# Fitting a minibinder to a cyanobacterial arrestin-like protein

Our starting design is a 92-residue minibinder that lays its strands across a loop-rich surface of an arrestin-like N-terminal domain-containing protein from Cyanophyceae. Nothing here has been assayed: every structure and every effect on binding is a model's prediction.

The target, possibly one domain of the full protein: MIRFYFDADVDSLEVSSDLTGSCTWIPDGKNKENSLTLTIGWRTEGRGSIDSEIIYETELIQSETTYFKCKIPVAGPISYDGKLLRIIWEIVVSRRKWLGKDTLKTQIVRVIPQQKR

The starting design: DTFYPFPKDEEAVEAARKALRELAKNGYEPPEQVENSPTGEESFEVEVTVNGKVYEVTFISQGKYVTIFVNNKKYQVSLEEFKKMIEAARRQ

In the middle of the interface, the binder's T58, I60 and F69 cover a largely hydrophobic patch formed by target I78, Y80, L85 and I87. Around them, binder E45 hydrogen-bonds to the loop carrying target K83 and L84, binder E56 pairs with target R47, and binder N72 nestles against the target loop from G46 to S49. Binder K74 lies against target W42 and P77.

Each round makes mutations in the best binder so far, which we call the template, and is judged against it.

## The rim and the strands facing the target's loops

Could you say whether P7K/R17F/E41V is a favourable change for binding? Yes, it is predicted to be favourable, and this variant becomes the template. Binder E41 has no lasting contact, whereas V41 rests on target I78 and P113, nonpolar partners that suit a valine. Elsewhere, binder E47 gains a salt bridge to target R47, while binder V54 and N71 leave that arginine. Binder positions 7 and 17 make no stable contact before or after. The valine is the tempting explanation, but we cannot separate it from its companions.

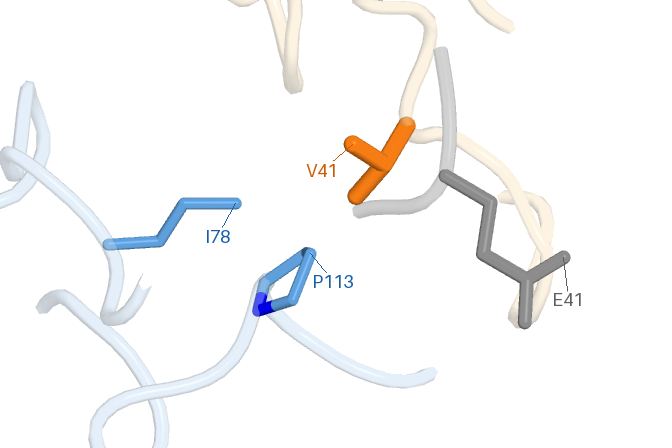
E41V beside target I78 and P113, with the old side chain in gray, the new one in orange and the target's residues in blue. In every panel, a dashed line is a polar contact in that particular model; the text follows the consensus of the predictions, so the two can differ.

Is it true that S43D/E56P/K74R would leave binding unaffected? No, predicted binding drops sharply, and we keep the template. Binder D43 adds a hydrogen bond to target Y80, and binder R74 reaches target E53 but lets go of D51 and P77. The proline gives up the salt bridge to target R47 and the packing against L84, touching G48 instead. Proline also lacks the backbone NH that strands use to pair, which makes it a plausible, unproven culprit.

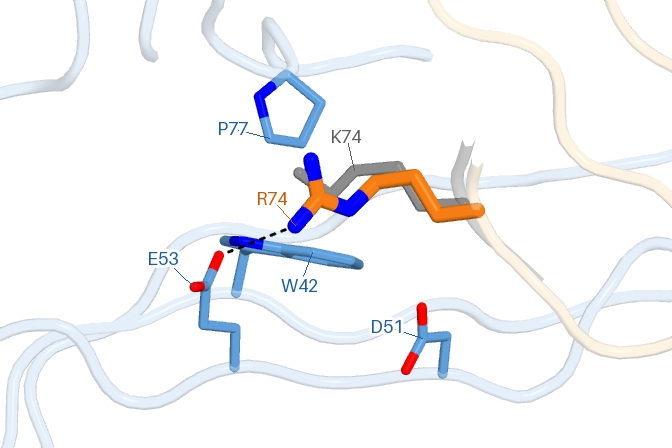
K74R with target W42, D51, E53 and P77.

What about T67Y: good idea or bad idea? A bad idea, since modelled binding falls. Binder T67 only grazes target A75 and P77, while the tyrosine leans on both and hydrogen-bonds to the A75 backbone. But binder I60 loses target I78, binder Q62 loses its bond to target V74, and binder E47 loses its salt bridge. The large ring may be buying its own contacts at the expense of the wider fit.

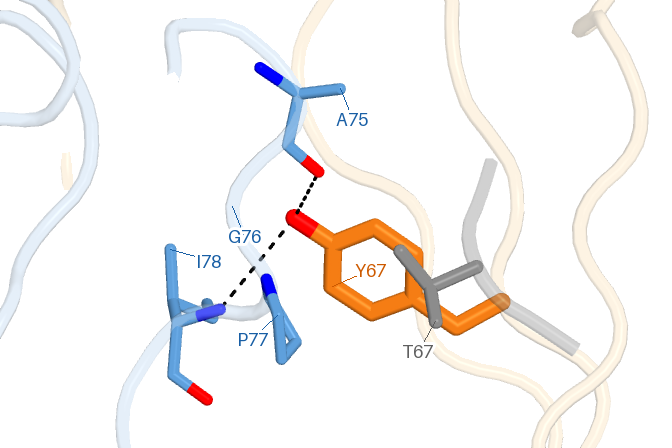
T67Y against target A75, G76, P77 and I78.

A quick check on E47D: gain, loss or wash? A large predicted loss. Binder E47 forms a salt bridge with target R47, whereas aspartate, one methylene shorter, merely brushes target L84. The charge is unchanged, so reach appears to matter at this position.

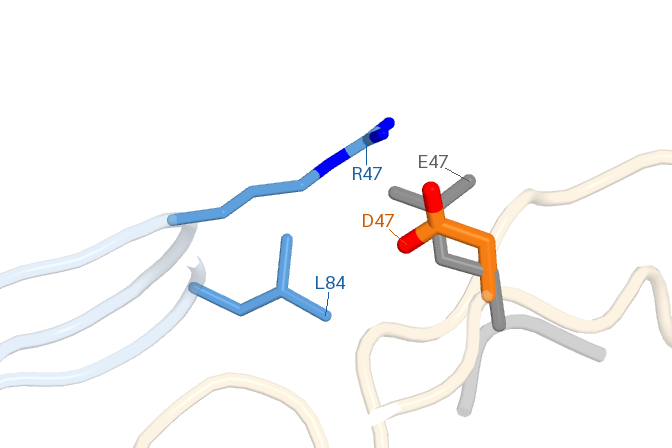
E47D near target R47 and L84.

## The hydrophobic patch and the W42 edge

Would swapping the template for the I60V variant improve our binder? No, the prediction is a severe setback. Binder I60 sits against target I78 and Y80, and with valine there the binder can no longer be placed reliably on the target. We have no new contacts to read, but removing a methyl group may leave this patch underfilled.

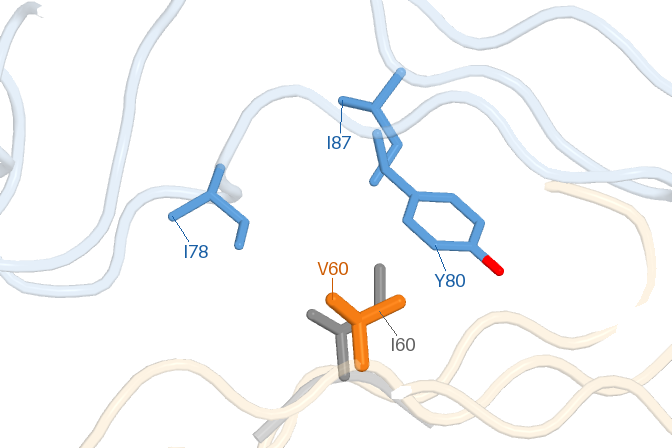
I60V with target I78, Y80 and I87.

Is the V13E/K74P variant a stronger binder than the template? No, it is computed to be much weaker. Binder P74 still touches target W42 and D51, but lacks the lysine's backbone hydrogen bond to D51 and its contact with target P77. That fits proline's limits in a strand. Binder position 13 has no lasting target contact either way, though a charge replacing valine could unsettle its helix, so the blame may be shared.

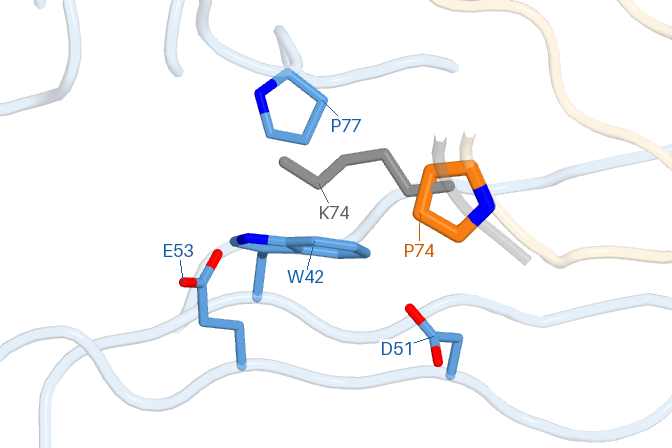
K74P among target W42, D51, E53 and P77.

Would you call N36Q/I60L favourable? No, it is strongly unfavourable in the model. Binder position 36 loses only a glancing touch on target K116. Binder L60 keeps target Y80 but loses I78, and the salt bridge from binder E47 goes too. Leucine is the same size as isoleucine but branches differently. Taken with the valine result, this suggests that both size and shape matter, although leucine is not tested alone.

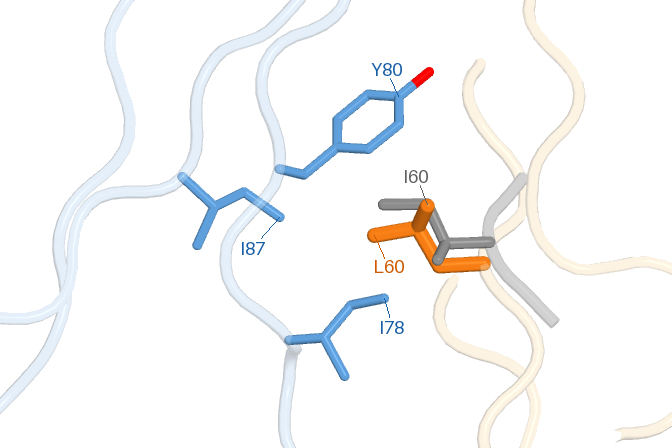
I60L beside target I78, Y80 and I87.

## The loops carrying target R47 and L84

Can we make N72T and leave binding unaffected? No, expected binding falls steeply. In this template, binder N72 hydrogen-bonds to the backbone of target R47 and S49. Threonine keeps the S49 bond and adds a backbone bond to target T44, but loses the one to R47, and binder E47 loses its salt bridge. A short, branched side chain probably cannot serve this loop's backbone as an amide does.

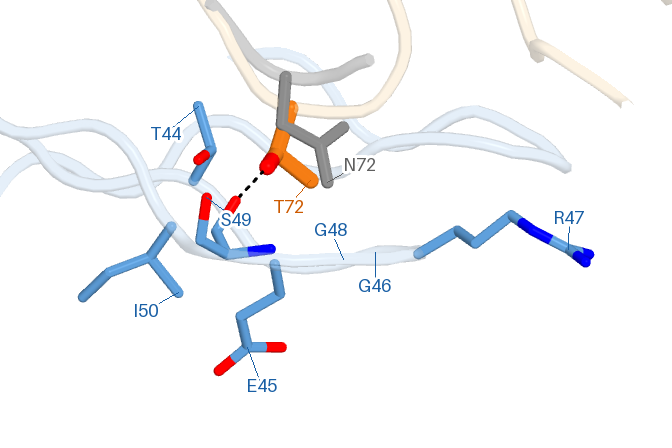
N72T along the target stretch from T44 to I50.

And N72D, good idea or bad? Bad, with a large fall in predicted binding. Where asparagine bonds to the backbone of target R47 and S49, the aspartate variant yields no trustworthy arrangement of the complex. The two side chains are nearly the same shape, but asparagine can donate hydrogen bonds and charged aspartate cannot. We can infer that the loop's carbonyls need a donor.

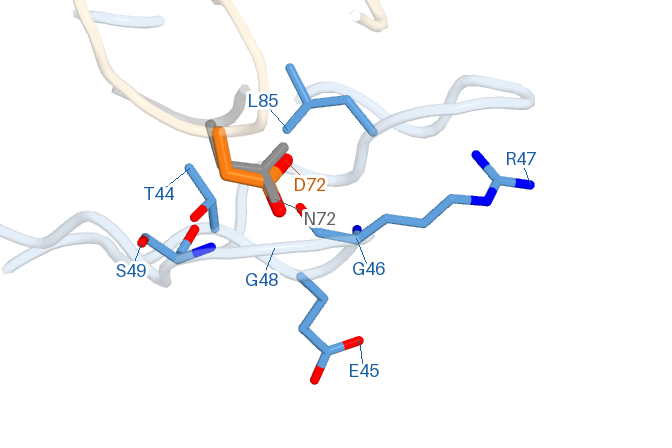
N72D with target T44 through S49 and L85.

Now E56D: gain, loss or wash? A predicted gain, and the mutation enters the template. Like the glutamate, binder D56 touches target R47 and L84 and forms a salt bridge with R47. The differences lie nearby: binder V54 and N71 return to target R47, and binder N72 regains a hydrogen bond to target T44 while leaving L85. The shorter acid may let the loop settle closer. Notice that the same shortening has opposite predicted effects at binder positions 47 and 56.

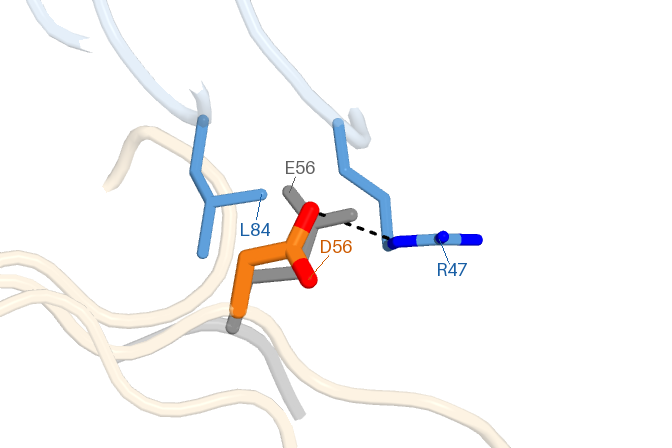
E56D next to target R47 and L84.

Would trading the template for E35L/E45I be an improvement? No, it is a major computed setback, with no dependable placement of the binder. Binder E35 only skims target K116, but binder E45 hydrogen-bonds to target Y80 and the backbone of K83 and L84. An isoleucine side chain can make none of those bonds, so it is the likelier cause, though the pair is tested together.

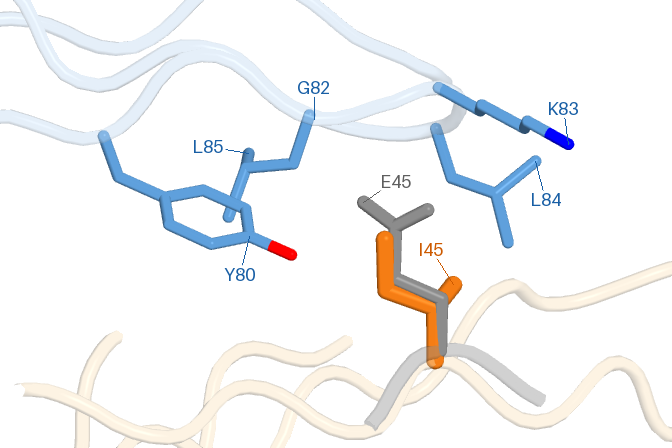
E45I, laid onto the earlier design's pose, with target Y80, G82, K83, L84 and L85.

## Around target P77 and back across the interface

Is the K74R variant a stronger binder than the template? No, it is predicted to be weaker. Arginine keeps the lysine's contacts with target W42, P77 and D51, and adds a salt bridge to target E53 and hydrogen bonds to the backbone of A75 and G76. Meanwhile, binder Q76 loses its own bond to target A75. On paper this looks like a profitable exchange, so the contacts do not explain the result.

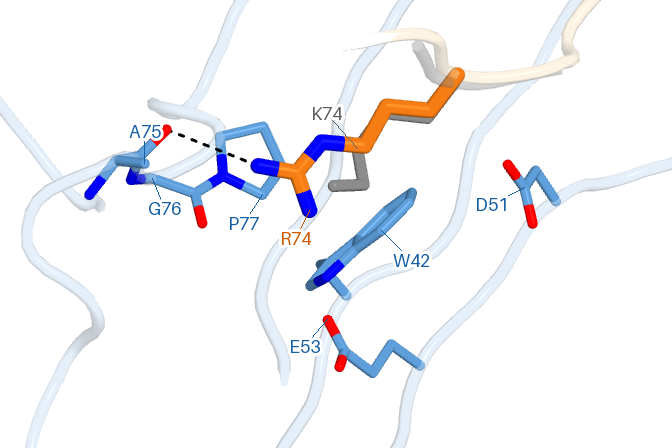
K74R with target W42, D51, E53 and A75 through P77.

Could you say whether N72T/K74R/Q76P is favourable? No, the model finds it unfavourable. Binder T72 bonds to target T44 and S49 but gives up the asparagine's hydrogen bonds to target G46, R47 and G48. Binder R74 again reaches the backbone of target A75 and G76, while binder P76 loses the glutamine's bond to A75. N72T and K74R have each lowered predicted binding alone, so we cannot tell what the proline contributes.

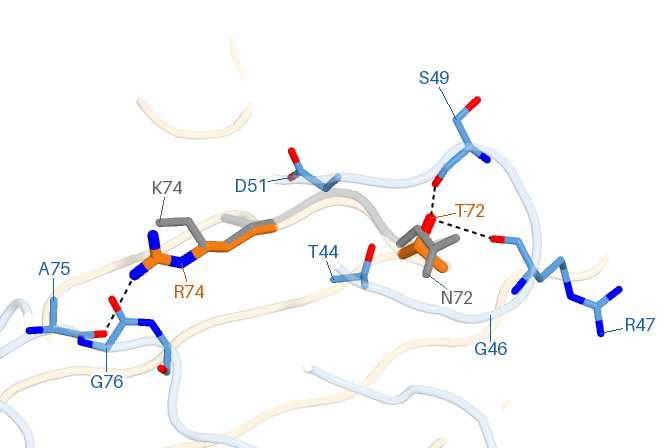
N72T and K74R with target T44, G46, R47, S49, D51 and A75 through P77.

Is it true that T67N/K74R would make no difference? No, predicted binding rises, and both mutations join the template. Binder N67 turns the threonine's faint touch into a hydrogen bond to the backbone of target A75 and packing against P77. Binder R74 makes the same contacts as it does alone, binder Q76 again loses its bond, and binder F69 now reaches target P77.

Because K74R alone sets this same template back, T67N makes the difference, at least with arginine present. Tyrosine at position 67 also bonds to target A75, so asparagine's advantage may be that it does so without the bulk.

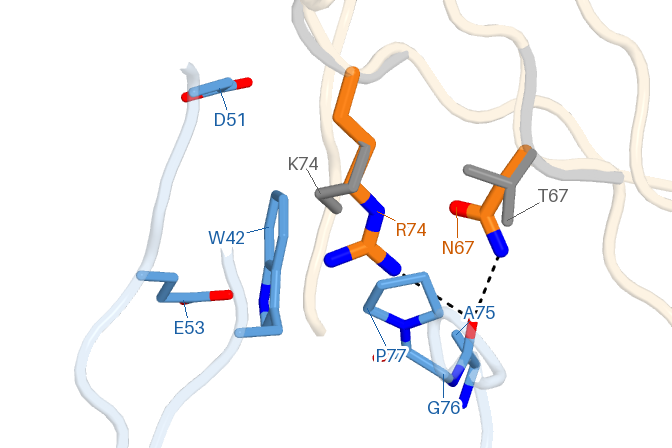
T67N and K74R beside target W42, D51, E53 and A75 through P77.

How about Q62E/Y65L/N72D, good idea or bad? A bad idea, as computed binding drops a long way. Binder E62 bonds to the backbone of target I78 instead of V74 and loses P113. Binder L65 keeps target A75 but loses V74. Of the asparagine's hydrogen bonds, binder D72 retains only that to target G46. This agrees with the need for a donor there, although any of these mutations could contribute.

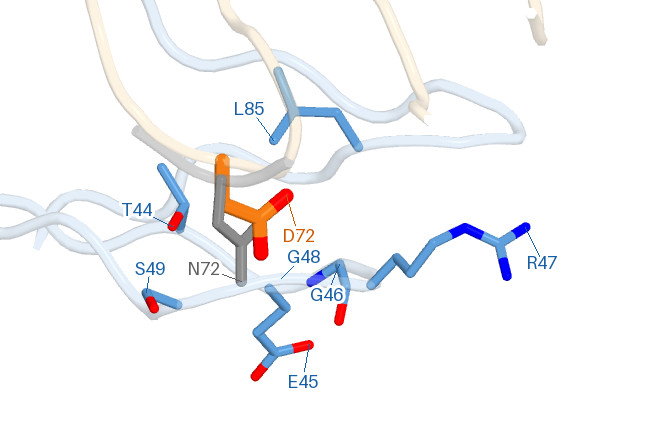
N72D against target T44 through S49 and L85.

Another quick check, on E45K/R74L: gain, loss or wash? A heavy predicted loss, and the modelled complex is too uncertain to show new contacts. Lysine reverses the charge where binder E45 meets the backbone of target K83 and L84. Leucine cannot reproduce the arginine's salt bridge to target E53 or its bonds to A75 and G76. Either change could be responsible.

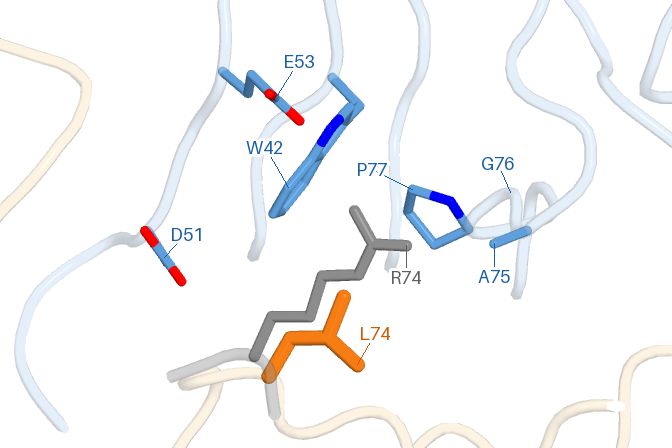
R74L, laid onto the earlier design's pose, with target W42, D51, E53 and A75 through P77.

Would swapping the template for T58V improve matters? No, it is predicted to be a lateral move, and the template stays. Binder V58 touches target Y80 and L85 just as threonine does. The two have similar branched shapes, which suggests that the hydroxyl matters little here.

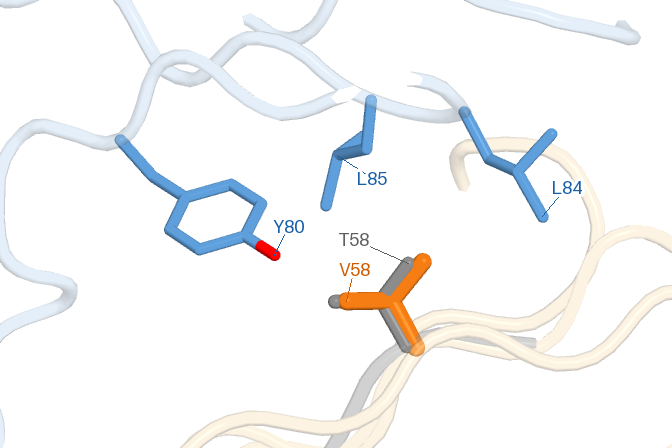
T58V with target Y80, L84 and L85.

## The whole interface

The best design carries P7K/R17F/E41V/E56D/T67N/K74R. It is predicted to bind far better than the starting design, and its interface is modelled with confidence.

Its sequence: DTFYPFKKDEEAVEAAFKALRELAKNGYEPPEQVENSPTGVESFEVEVTVNGKVYDVTFISQGKYVNIFVNNKRYQVSLEEFKKMIEAARRQ

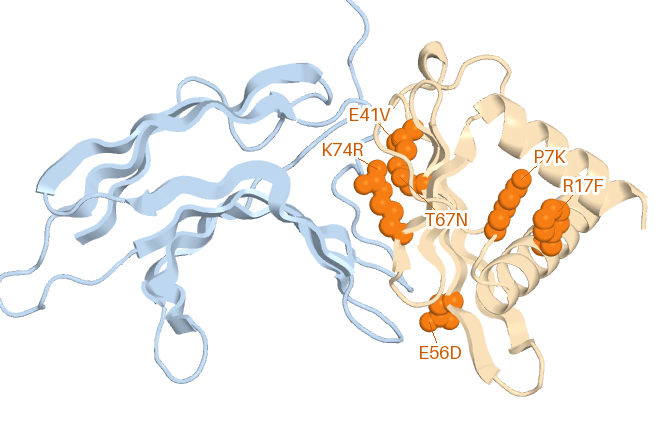
The whole final complex, with the target in pale blue, the binder in pale orange and the side chains that differ from the start as orange spheres.

So what does this target want from a binder? The predictions favour a closely fitted hydrophobic centre, with isoleucine at binder position 60 against target I78 and Y80, and either threonine or valine at binder position 58. Binder F69 and V41 extend that surface, though the first is never varied and the second never tested alone.

Around the centre, they favour polar side chains that satisfy the target's loop backbones: glutamate at binder position 45 for target K83 and L84, asparagine at 72 for target G46 to S49, and asparagine at 67, alongside arginine at 74, for target A75 and G76. Target R47 is best served by acids of particular lengths, glutamate at binder position 47 and aspartate at 56.

On the binder, the predictions argue against trimming I60, replacing N72 with threonine or aspartate, putting a bulky ring at 67, or introducing R74 alone. Every variant that replaces binder E45 or puts proline in a contacting strand also fares worse, though always with other mutations present. Above all, they favour new contacts that fit with the surrounding ones, since a side chain can touch more of the target and still lower predicted binding.